# Shaping a nanobody to fit a UspA domain protein

The starting design was a 114-residue nanobody that used all three CDR loops and part of its framework to rest against a helix, a loop and a short strand of its target, a UspA domain protein from Halobacteria. All structures here were computed, and every effect on binding is a prediction rather than a measurement.

Target sequence: MVIVAAISDSDQSREIAARADELARAFDDRLHLVHVTEETEYTRIVEKQSGTRETDTGSVEDNAAGRAAEGLDEVVSADYEVVGRVGNPGKKVVEYAAEVDARYIVIGGRSRSPVGKALFGSVTQSILLNADRPVVTLTTPE

Starting nanobody: QVQLVESGGGLVQAGGSLRLSCAASGSISNIFGMGWYRQAPGKQRELVAAIVGDGKIVYADSVKGRFTLSRDNAKNTVYLQMNSLKPEDTAVYYCNVHSDNSYWGQGTQVTVSS

Predicted complex (target, then binder):
């Protein structure tokens, strides 16, 4: 089967990938590192793309996924794939996990002030509430 | 399932013209991006032209002034008029639409001989 890990450009993505790698190795599963470019970010990138970046040679979502996955090969030993998608992040992660019949979805949370703010961002909450399969959520104090 | 059907590719001499078209097999709602990418042998896929957001059209610098992107909203069809073609334009051209779902065509070959 497949372990799906939702990654971003944040430092938390290394811990997410490392934990997802452990699960993939334990189950003899493949690992898919998924990054979702939001609609508004897609539009912004395309509007700015004309004539500015010689290193951006793929599609918007493929380039964004590649940037989010930079350096993650250092913490992953399982056979893995980097996947780029465009749309609503929570929705697209859940949809992709269903498409590949993932065993687990691995996501991060973010720690904010313990008082007055949610422990999870809106993307993480959306996945937790809407996933139709087990979700592994990492919470790291910062 | 919606499919994108590309047409208009082929072999053309340098300085010639081609018109690519891409039609959807069904209705697509909430489109926020549509256009063309291309991939030459040994290279990654690159943006050629796209309509994004509220209808702004963006072109790669390498094709500005030579290529024109247009669309027929009634038919969910996008066209790429390619004029003054160069051997460097040789690639597989892919139609792409982003909406609630993302769609990619199978690609159409464009070959420009010198």
């Amino acid at each position: 089967m497949v372990i799906v890990a939702a990654i971003s450009d944040s430092d938390q993505s290394r811990e997410i990938a490392a934990r997802a790698d452990e699960l993939a190795r334990a189950f003899d599963d493949r690992l898919h590192l998924v990054h979702v470019t939001e609609e508004t970010e897609y539009t912004r990138i395309v509007e700015k793309q004309s004539g500015t970046r010689e290193t951006d040679t793929g599609s918007v979502e493929d380039n964004a996924a590649g940037r989010a996955a930079e350096g993650l090969d250092e913490v992953v030993s399982a056979d893995y794939e980097v996947v780029g998608r465009v749309g609503n992040p929570g929705k697209k992660v859940v949809e992709y996990a269903a498409e590949v019949d993932a065993r687990y979805i691995v996501i991060g949370g973010r720690s904010r002030s313990p008082v007055g703010k949610a422990l999870f961002g809106s993307v993480t909450q959306s996945i937790l509430l809407n996933a139709d399969r087990p979700v592994v959520t990492l919470t790291t104090p910062e | 399932q919606v499919q994108l059907v590309e047409s208009g590719g082929g072999l053309v001499q340098a300085g010639g013209s081609l018109r690519l078209s891409c039609a959807a097999s069904g209705s697509i709602s909430n489109i926020f991006g549509m256009g063309w990418y291309r991939q030459a042998p040994g290279k990654q896929r690159e943006l050629v032209a796209a309509i994004v957001g509220d209808g702004k059209i963006v072109y790669a610098d390498s094709v500005k002034g030579r290529f024109t992107l247009s669309r027929d909203n009634a038919k969910n069809t996008v066209y790429l008029q390619m004029n003054s073609l160069k051997p460097e334009d040789t690639a597989v051209y892919y139609c792409n639409v982003h909406s609630d779902n993302s769609y990619w065509g199978q690609g159409t070959q464009v070959t420009v001989s010198s």

Numbering runs sequentially along each chain, without an antibody scheme. The binder's Phe32 and His98 lay against target Tyr42 and Val86, while Val52, Lys56 and Val58 in CDR2 covered the target helix around Val46 and Glu47. Framework residues met the neighbouring target loop, and the binder's Asp100 reached target Lys92.

## CDR2 and the target helix

The first design, Ala50→Phe, was predicted to associate with the target less readily than the starting nanobody. Ala50 had only grazed target Val46, and with phenylalanine no reliable binding pose emerged. There may have been too little room for a ring.

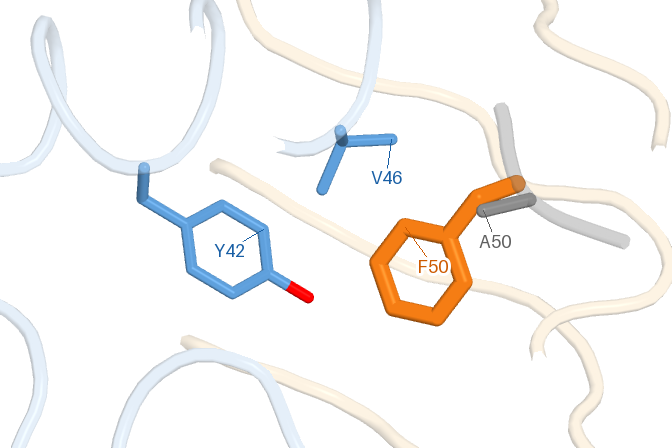
Ala50→Phe near target Tyr42 and Val46, with the old side chain in gray, the new one in orange and target residues in blue. Throughout, dashed lines are the polar contacts of just the one model drawn; the description keeps to bonds found in a majority of the models.

With Gly53→Lys, computed binding came out about equal to that of the start. Glycine had brushed target Thr43, whereas lysine formed a salt bridge with target Glu39. The cost of ordering and desolvating a long, charged side chain may have cancelled the gain, and the mutation was not kept.

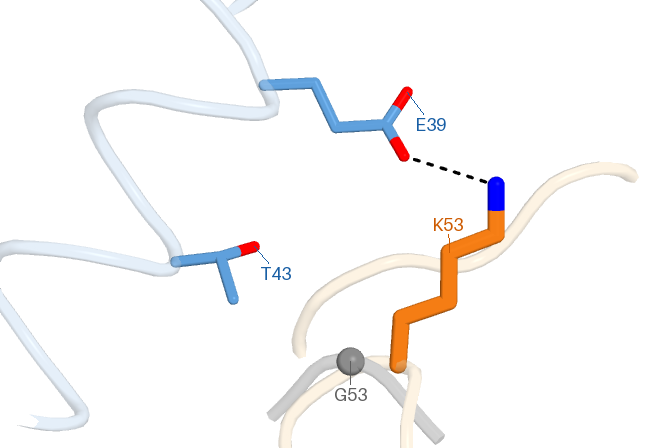
Gly53→Lys with target Glu39 and Thr43.

## Around CDR1 and CDR3

Combining Ala50→Ser, Asp100→Ser and Asn101→Ser was expected to leave the nanobody less able to bind. Asp100 had made a backbone hydrogen bond to target Lys92, while the other two residues touched the target only lightly. The variant could not be placed with confidence, so the cause remained open.

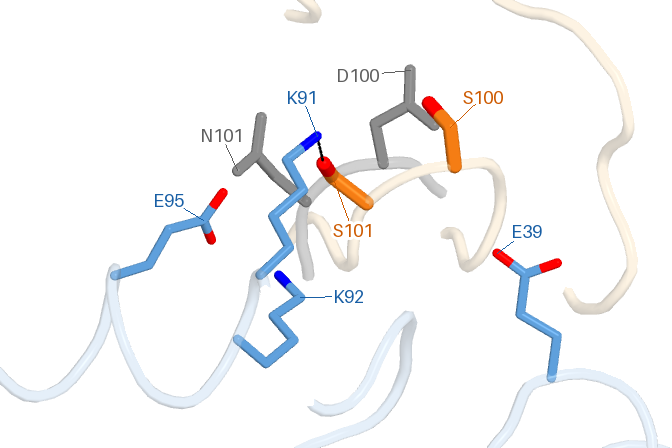
Asp100→Ser and Asn101→Ser near target Lys91, Lys92 and Glu95.

Predicted binding by the Phe32→Tyr design trailed that of the start. Phenylalanine had nestled against target Glu39, Tyr42 and Val86. An added hydroxyl might have been awkward to accommodate there, but the pose was too uncertain to tell.

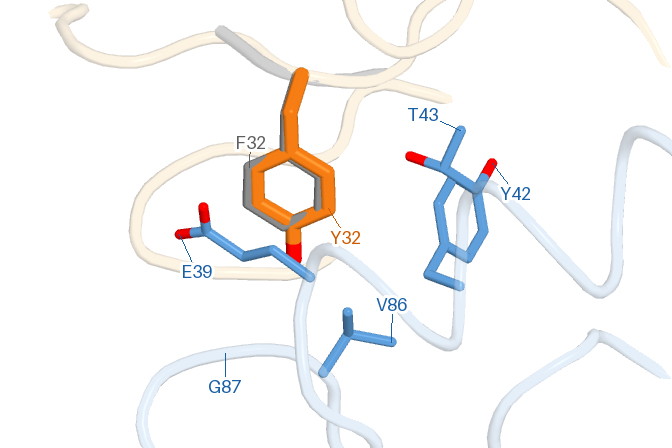
Phe32→Tyr among target Glu39, Tyr42 and Val86.

Once Asn101→Tyr was made, the modelled interaction was undermined. Asparagine had only skimmed target Lys92 and Glu95, and the bulkier tyrosine gave no dependable complex. Those faint contacts did not explain the loss.

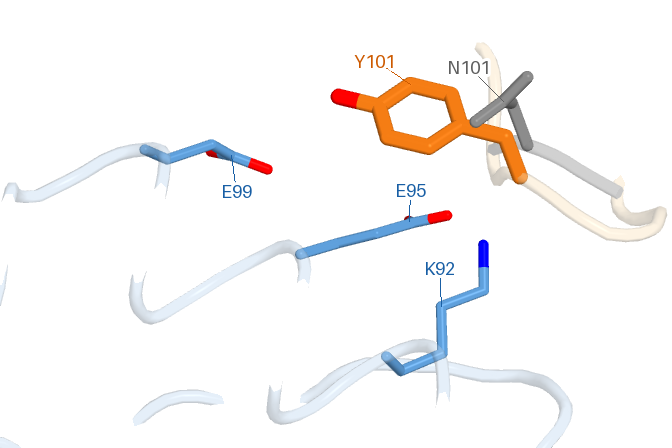
Asn101→Tyr with target Lys92, Glu95 and Glu99.

The modelling suggested that Asp100→Val hindered recognition of the target. With no settled pose, the fate of the hydrogen bond to target Lys92 was unknown. Valine branches close to the backbone and may have altered the loop's preferred shape.

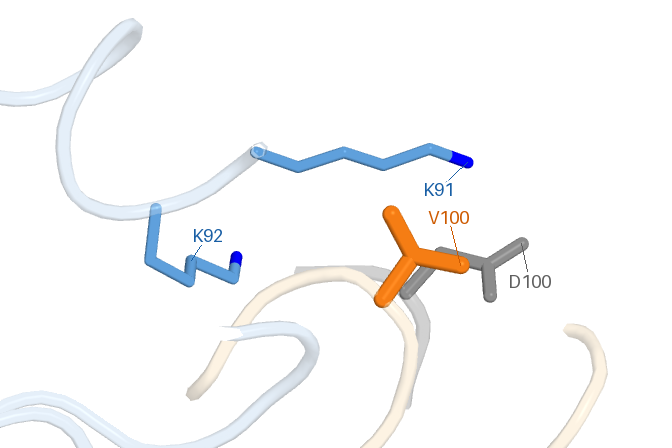
Asp100→Val beside target Lys91 and Lys92.

A design pairing Phe32→Val with Asp100→Leu was predicted to bind less readily than the start, still the best design so far. It removed both the ring against target Tyr42 and Val86 and the negative charge near target Lys92. No clear pose emerged, and neither mutation could be singled out.

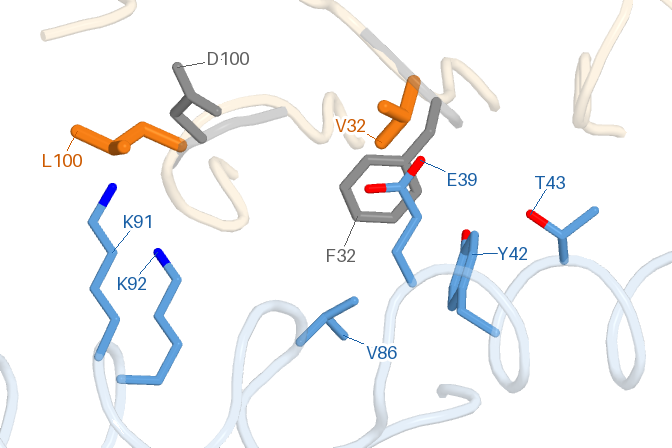
Phe32→Val and Asp100→Leu laid onto the earlier design's pose, with target Tyr42, Val86 and Lys92.

## The patch around target Tyr42 and Val86

With His98→Phe, computed binding came out far stronger, and this became the best design so far. Phenylalanine kept histidine's contacts with target Tyr42 and Val86 and added target Val60, suggesting that a nonpolar side chain suited this greasy patch.

The nanobody also shifted. Its Tyr37 left target Ser59 to hydrogen-bond with target Gln49, its Leu47 met target Val46, and its Val52 reached target Tyr42. Meanwhile, its Phe32 drew away from target Tyr42 and Val86.

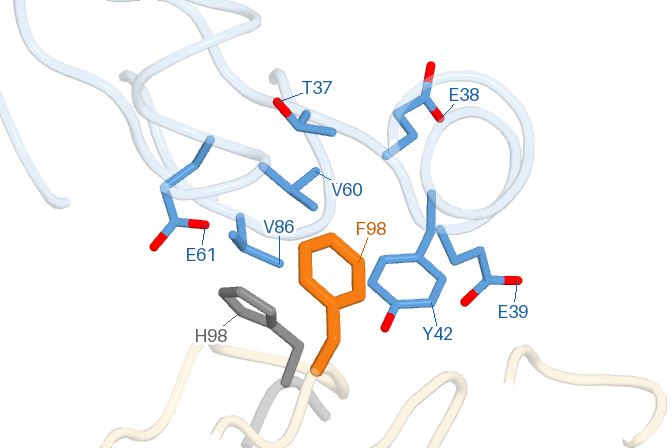
His98→Phe with target Tyr42, Val60 and Val86.

Adding Phe32→His and Phe98→Leu to that design was expected to leave it far less able to bind. Phe32 had rested on target Glu39 and Phe98 on the greasy patch, but their replacements could not be positioned reliably. Leucine preserved the nonpolar character at 98, so that property alone was apparently not enough.

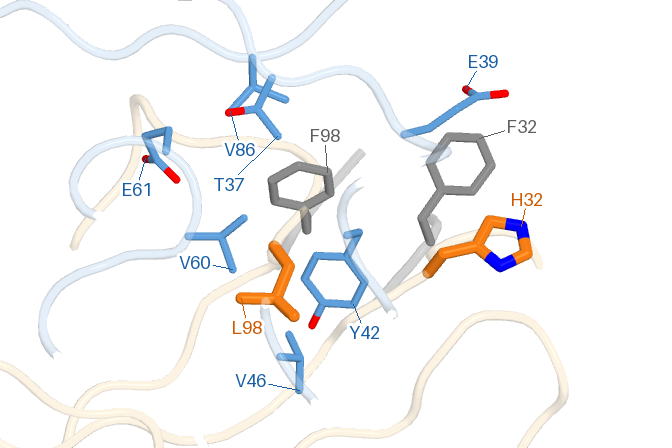
Phe32→His and Phe98→Leu laid onto the earlier design's pose, with target Glu39, Tyr42, Val60 and Val86.

With Gly33→Ala, Val52→Ile and Phe98→Val, predicted binding fell behind the best design so far. The binder's Ala33 and Phe32 gained packing against target Tyr42, but Ile52 lost it, and Val98 fell short of target Val60. The binder's Val58 also left target Val46, and its Arg45 lost a backbone hydrogen bond with target Gly58. Together, the losses seemed to outweigh the gains.

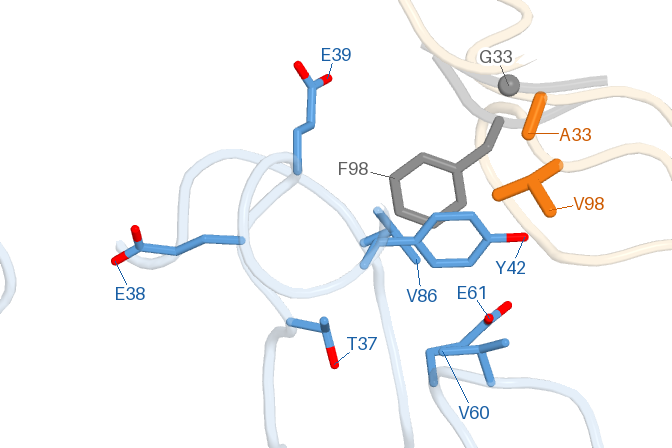
Phe98→Val and Gly33→Ala near target Tyr42, Val60 and Val86.

Once Phe32→Ile, Tyr59→Phe and Asp100→Ser were made, the modelled interaction was severely weakened. The original residues had, respectively, leaned on target Glu39, grazed target Ser50 and hydrogen-bonded to target Lys92. No trustworthy complex showed which change mattered.

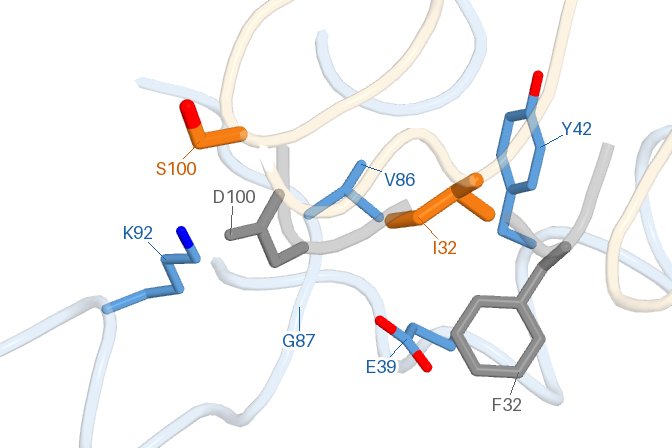
Phe32→Ile and Asp100→Ser with target Glu39, Tyr42 and Lys92.

The modelling suggested that Phe32→Leu, Phe98→Glu and Ser102→Thr together greatly hindered recognition. Ser102 had hydrogen-bonded to target Glu61 and touched target Val86, and the new pose was unresolved. Placing a negative charge at 98, on a nonpolar patch flanked by target glutamates, was a plausible cause, though it was never tested alone.

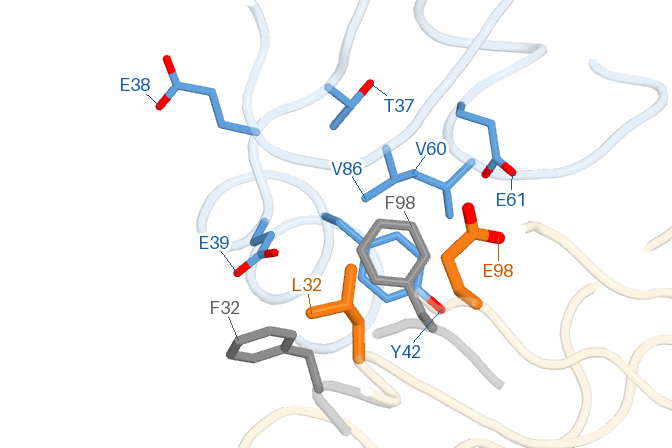
Phe98→Glu and Phe32→Leu near target Glu39, Tyr42, Glu61 and Val86.

## CDR3 and the target strand

The Asn101→Met design was predicted to associate far less readily than the best design so far, which still carried only His98→Phe. Asparagine had made glancing contact with target Val86 and Lys92, and methionine gave no convincing pose. The contacts left so large a drop unexplained.

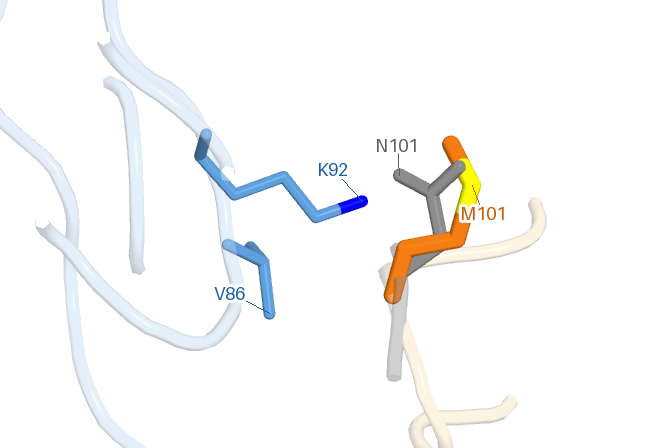
Asn101→Met laid onto the earlier design's pose, beside target Val86 and Lys92.

With Val58→Ile and Asn101→Met together, computed binding came out far weaker than for the best design so far. Ile58 kept valine's contacts with target Val46 and Glu47, and Met101 lay against target Arg85 in a shifted pose. The binder gained contacts with target Ser50 and Glu61, but lost hydrogen bonds to target Gly58 and Lys92, and its Lys43 approached the similarly charged target Arg53. Isoleucine did not rescue the methionine design.

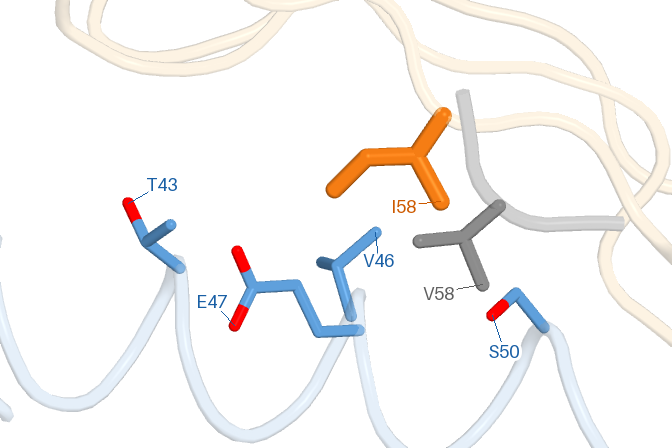
Val58→Ile with target Val46, Glu47 and Ser50.

Pairing Phe98→Val with Asn101→Met was expected to make the nanobody far better able to bind, and both mutations were carried forward. Val98 held target Tyr42 and Val86 while giving up target Val60, and Met101 again met target Arg85. As the pose shifted, the binder's Phe32 returned to target Tyr42, and its Asp100 traded the bond to target Lys92 for a backbone-to-backbone hydrogen bond with target Val86.

The lost bond to target Gly58 and the like charges at target Arg53 appeared here too, so they could hardly explain the previous result by themselves. This design differed from the single Asn101→Met variant only at 98, meaning that valine was strongly favored over phenylalanine when Met101 was present. Perhaps the smaller side chain let CDR3 settle against the strand.

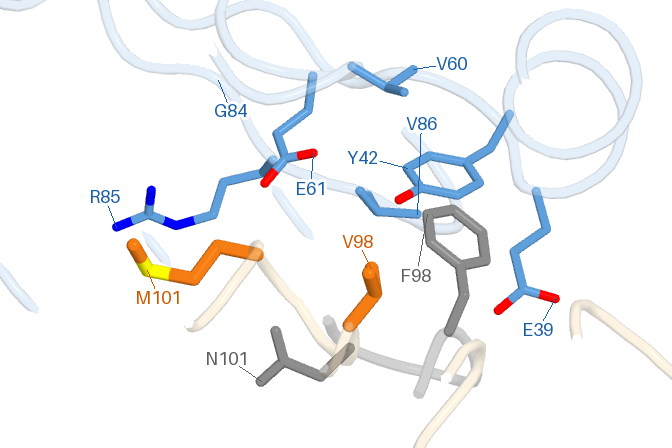
Phe98→Val and Asn101→Met with target Tyr42, Val60, Arg85 and Val86.

## The helix face from target Glu39 to Glu47

With Ala50→Pro and Val58→Asp, predicted binding lagged far behind the best design so far. Ala50 had brushed target Val46, and Val58 had covered target Val46 and Glu47. Proline could have disturbed the binder's strand, and aspartate could have repelled target Glu47, but there was no reliable pose to check either idea against.

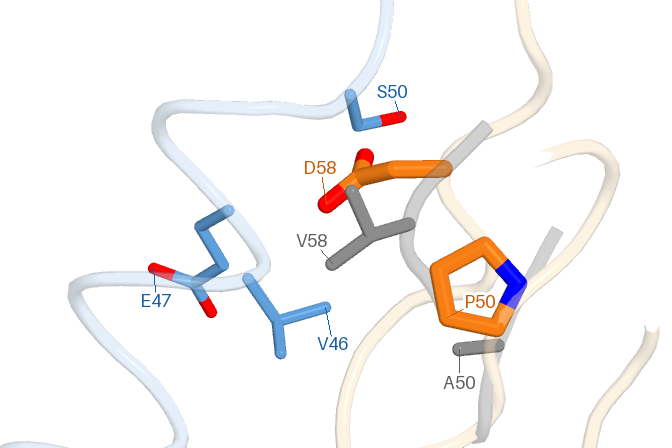
Ala50→Pro and Val58→Asp near target Val46, Glu47 and Ser50.

Once Phe32→Arg, Gly53→Pro and Ser99→Val were made, the modelled interaction was strengthened, and all three were kept. Where Phe32 had touched target Glu39 and Tyr42, Arg32 formed a salt bridge with Glu39 and stretched along target Val86 and Gly87, albeit near the positive target Lys92. Pro53 pressed against target Glu39 and Tyr42, where glycine had made no steady contact. Val99, like serine, hardly reached target Val86.

Elsewhere, the binder's Lys43 moved away from target Arg53 and its Val52 left target Tyr42. The salt bridge and the proline packing may both have helped, but their contributions could not be separated.

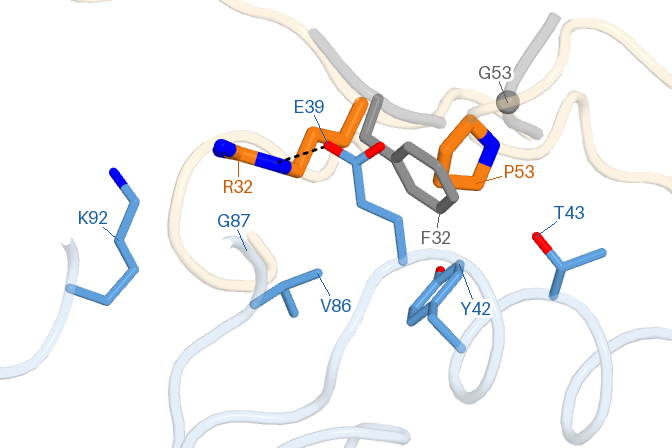
Phe32→Arg and Gly53→Pro with target Glu39, Tyr42, Val86, Gly87 and Lys92.

The modelling suggested that Val52→Ser sharply hindered recognition. Valine had sat against target Thr43 and Val46, whereas serine kept Val46, left Thr43 and hydrogen-bonded to target Glu47. The binder's Asp54 came close to that same acidic residue, and framework hydrogen bonds to target Gln49 and Thr57 disappeared. The new polar contact apparently could not repay these changes and the loss of nonpolar bulk.

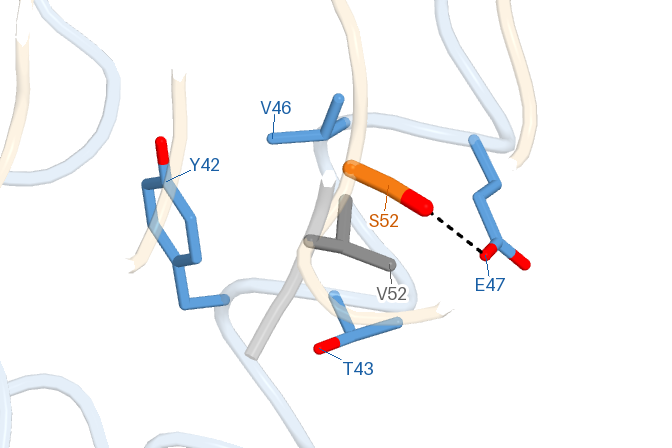
Val52→Ser with target Thr43, Val46 and Glu47.

## The interface as a whole

The best design overall carried Phe32→Arg, Gly53→Pro, His98→Val, Ser99→Val and Asn101→Met. It was predicted to bind far better than the start, with a confidently modelled interface.

Final nanobody: QVQLVESGGGLVQAGGSLRLSCAASGSISNIRGMGWYRQAPGKQRELVAAIVPDGKIVYADSVKGRFTLSRDNAKNTVYLQMNSLKPEDTAVYYCNVVVDMSYWGQGTQVTVSS

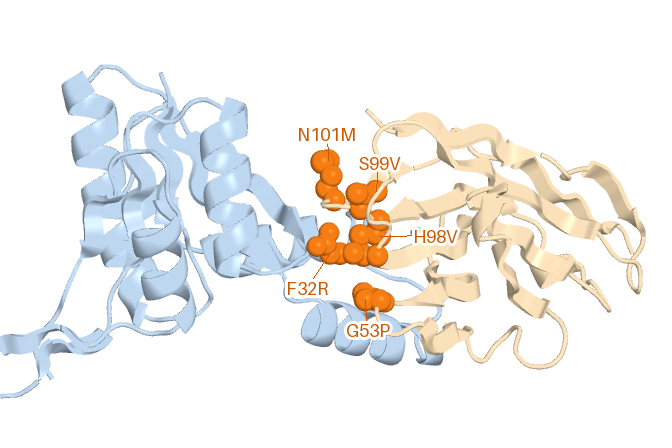
The final complex, with the target in pale blue, the binder in pale orange and side chains that differ from the start as orange spheres.

The predictions favored nonpolar cover over target Tyr42, Val46 and Val86, supplied by the binder's Leu47, Val52, Pro53, Val58 and Val98. The best size at 98 depended on its neighbours: phenylalanine beat histidine in the starting loop, but valine beat phenylalanine alongside Met101. That pairing came with methionine against target Arg85 and the backbone of Asp100 bonded to target Val86.

Around this core, the favored design placed complementary polar groups. Its Arg32 and Lys56 paired with target Glu39 and Glu47, its Tyr37 and Ser102 hydrogen-bonded to target Gln49 and Glu61, and its Arg45 held the target loop at Thr55 and Thr57.

The predictions argued against serine at binder position 52, a bulky ring at 50, tyrosine at 32 or 101, valine at 100, and Met101 alongside Phe98. Acidic residues at 58 and 98 also looked unfavorable, though they were seen only in combinations. A new salt bridge or hydrogen bond did not guarantee better predicted binding, so each is best judged together with the packing around it.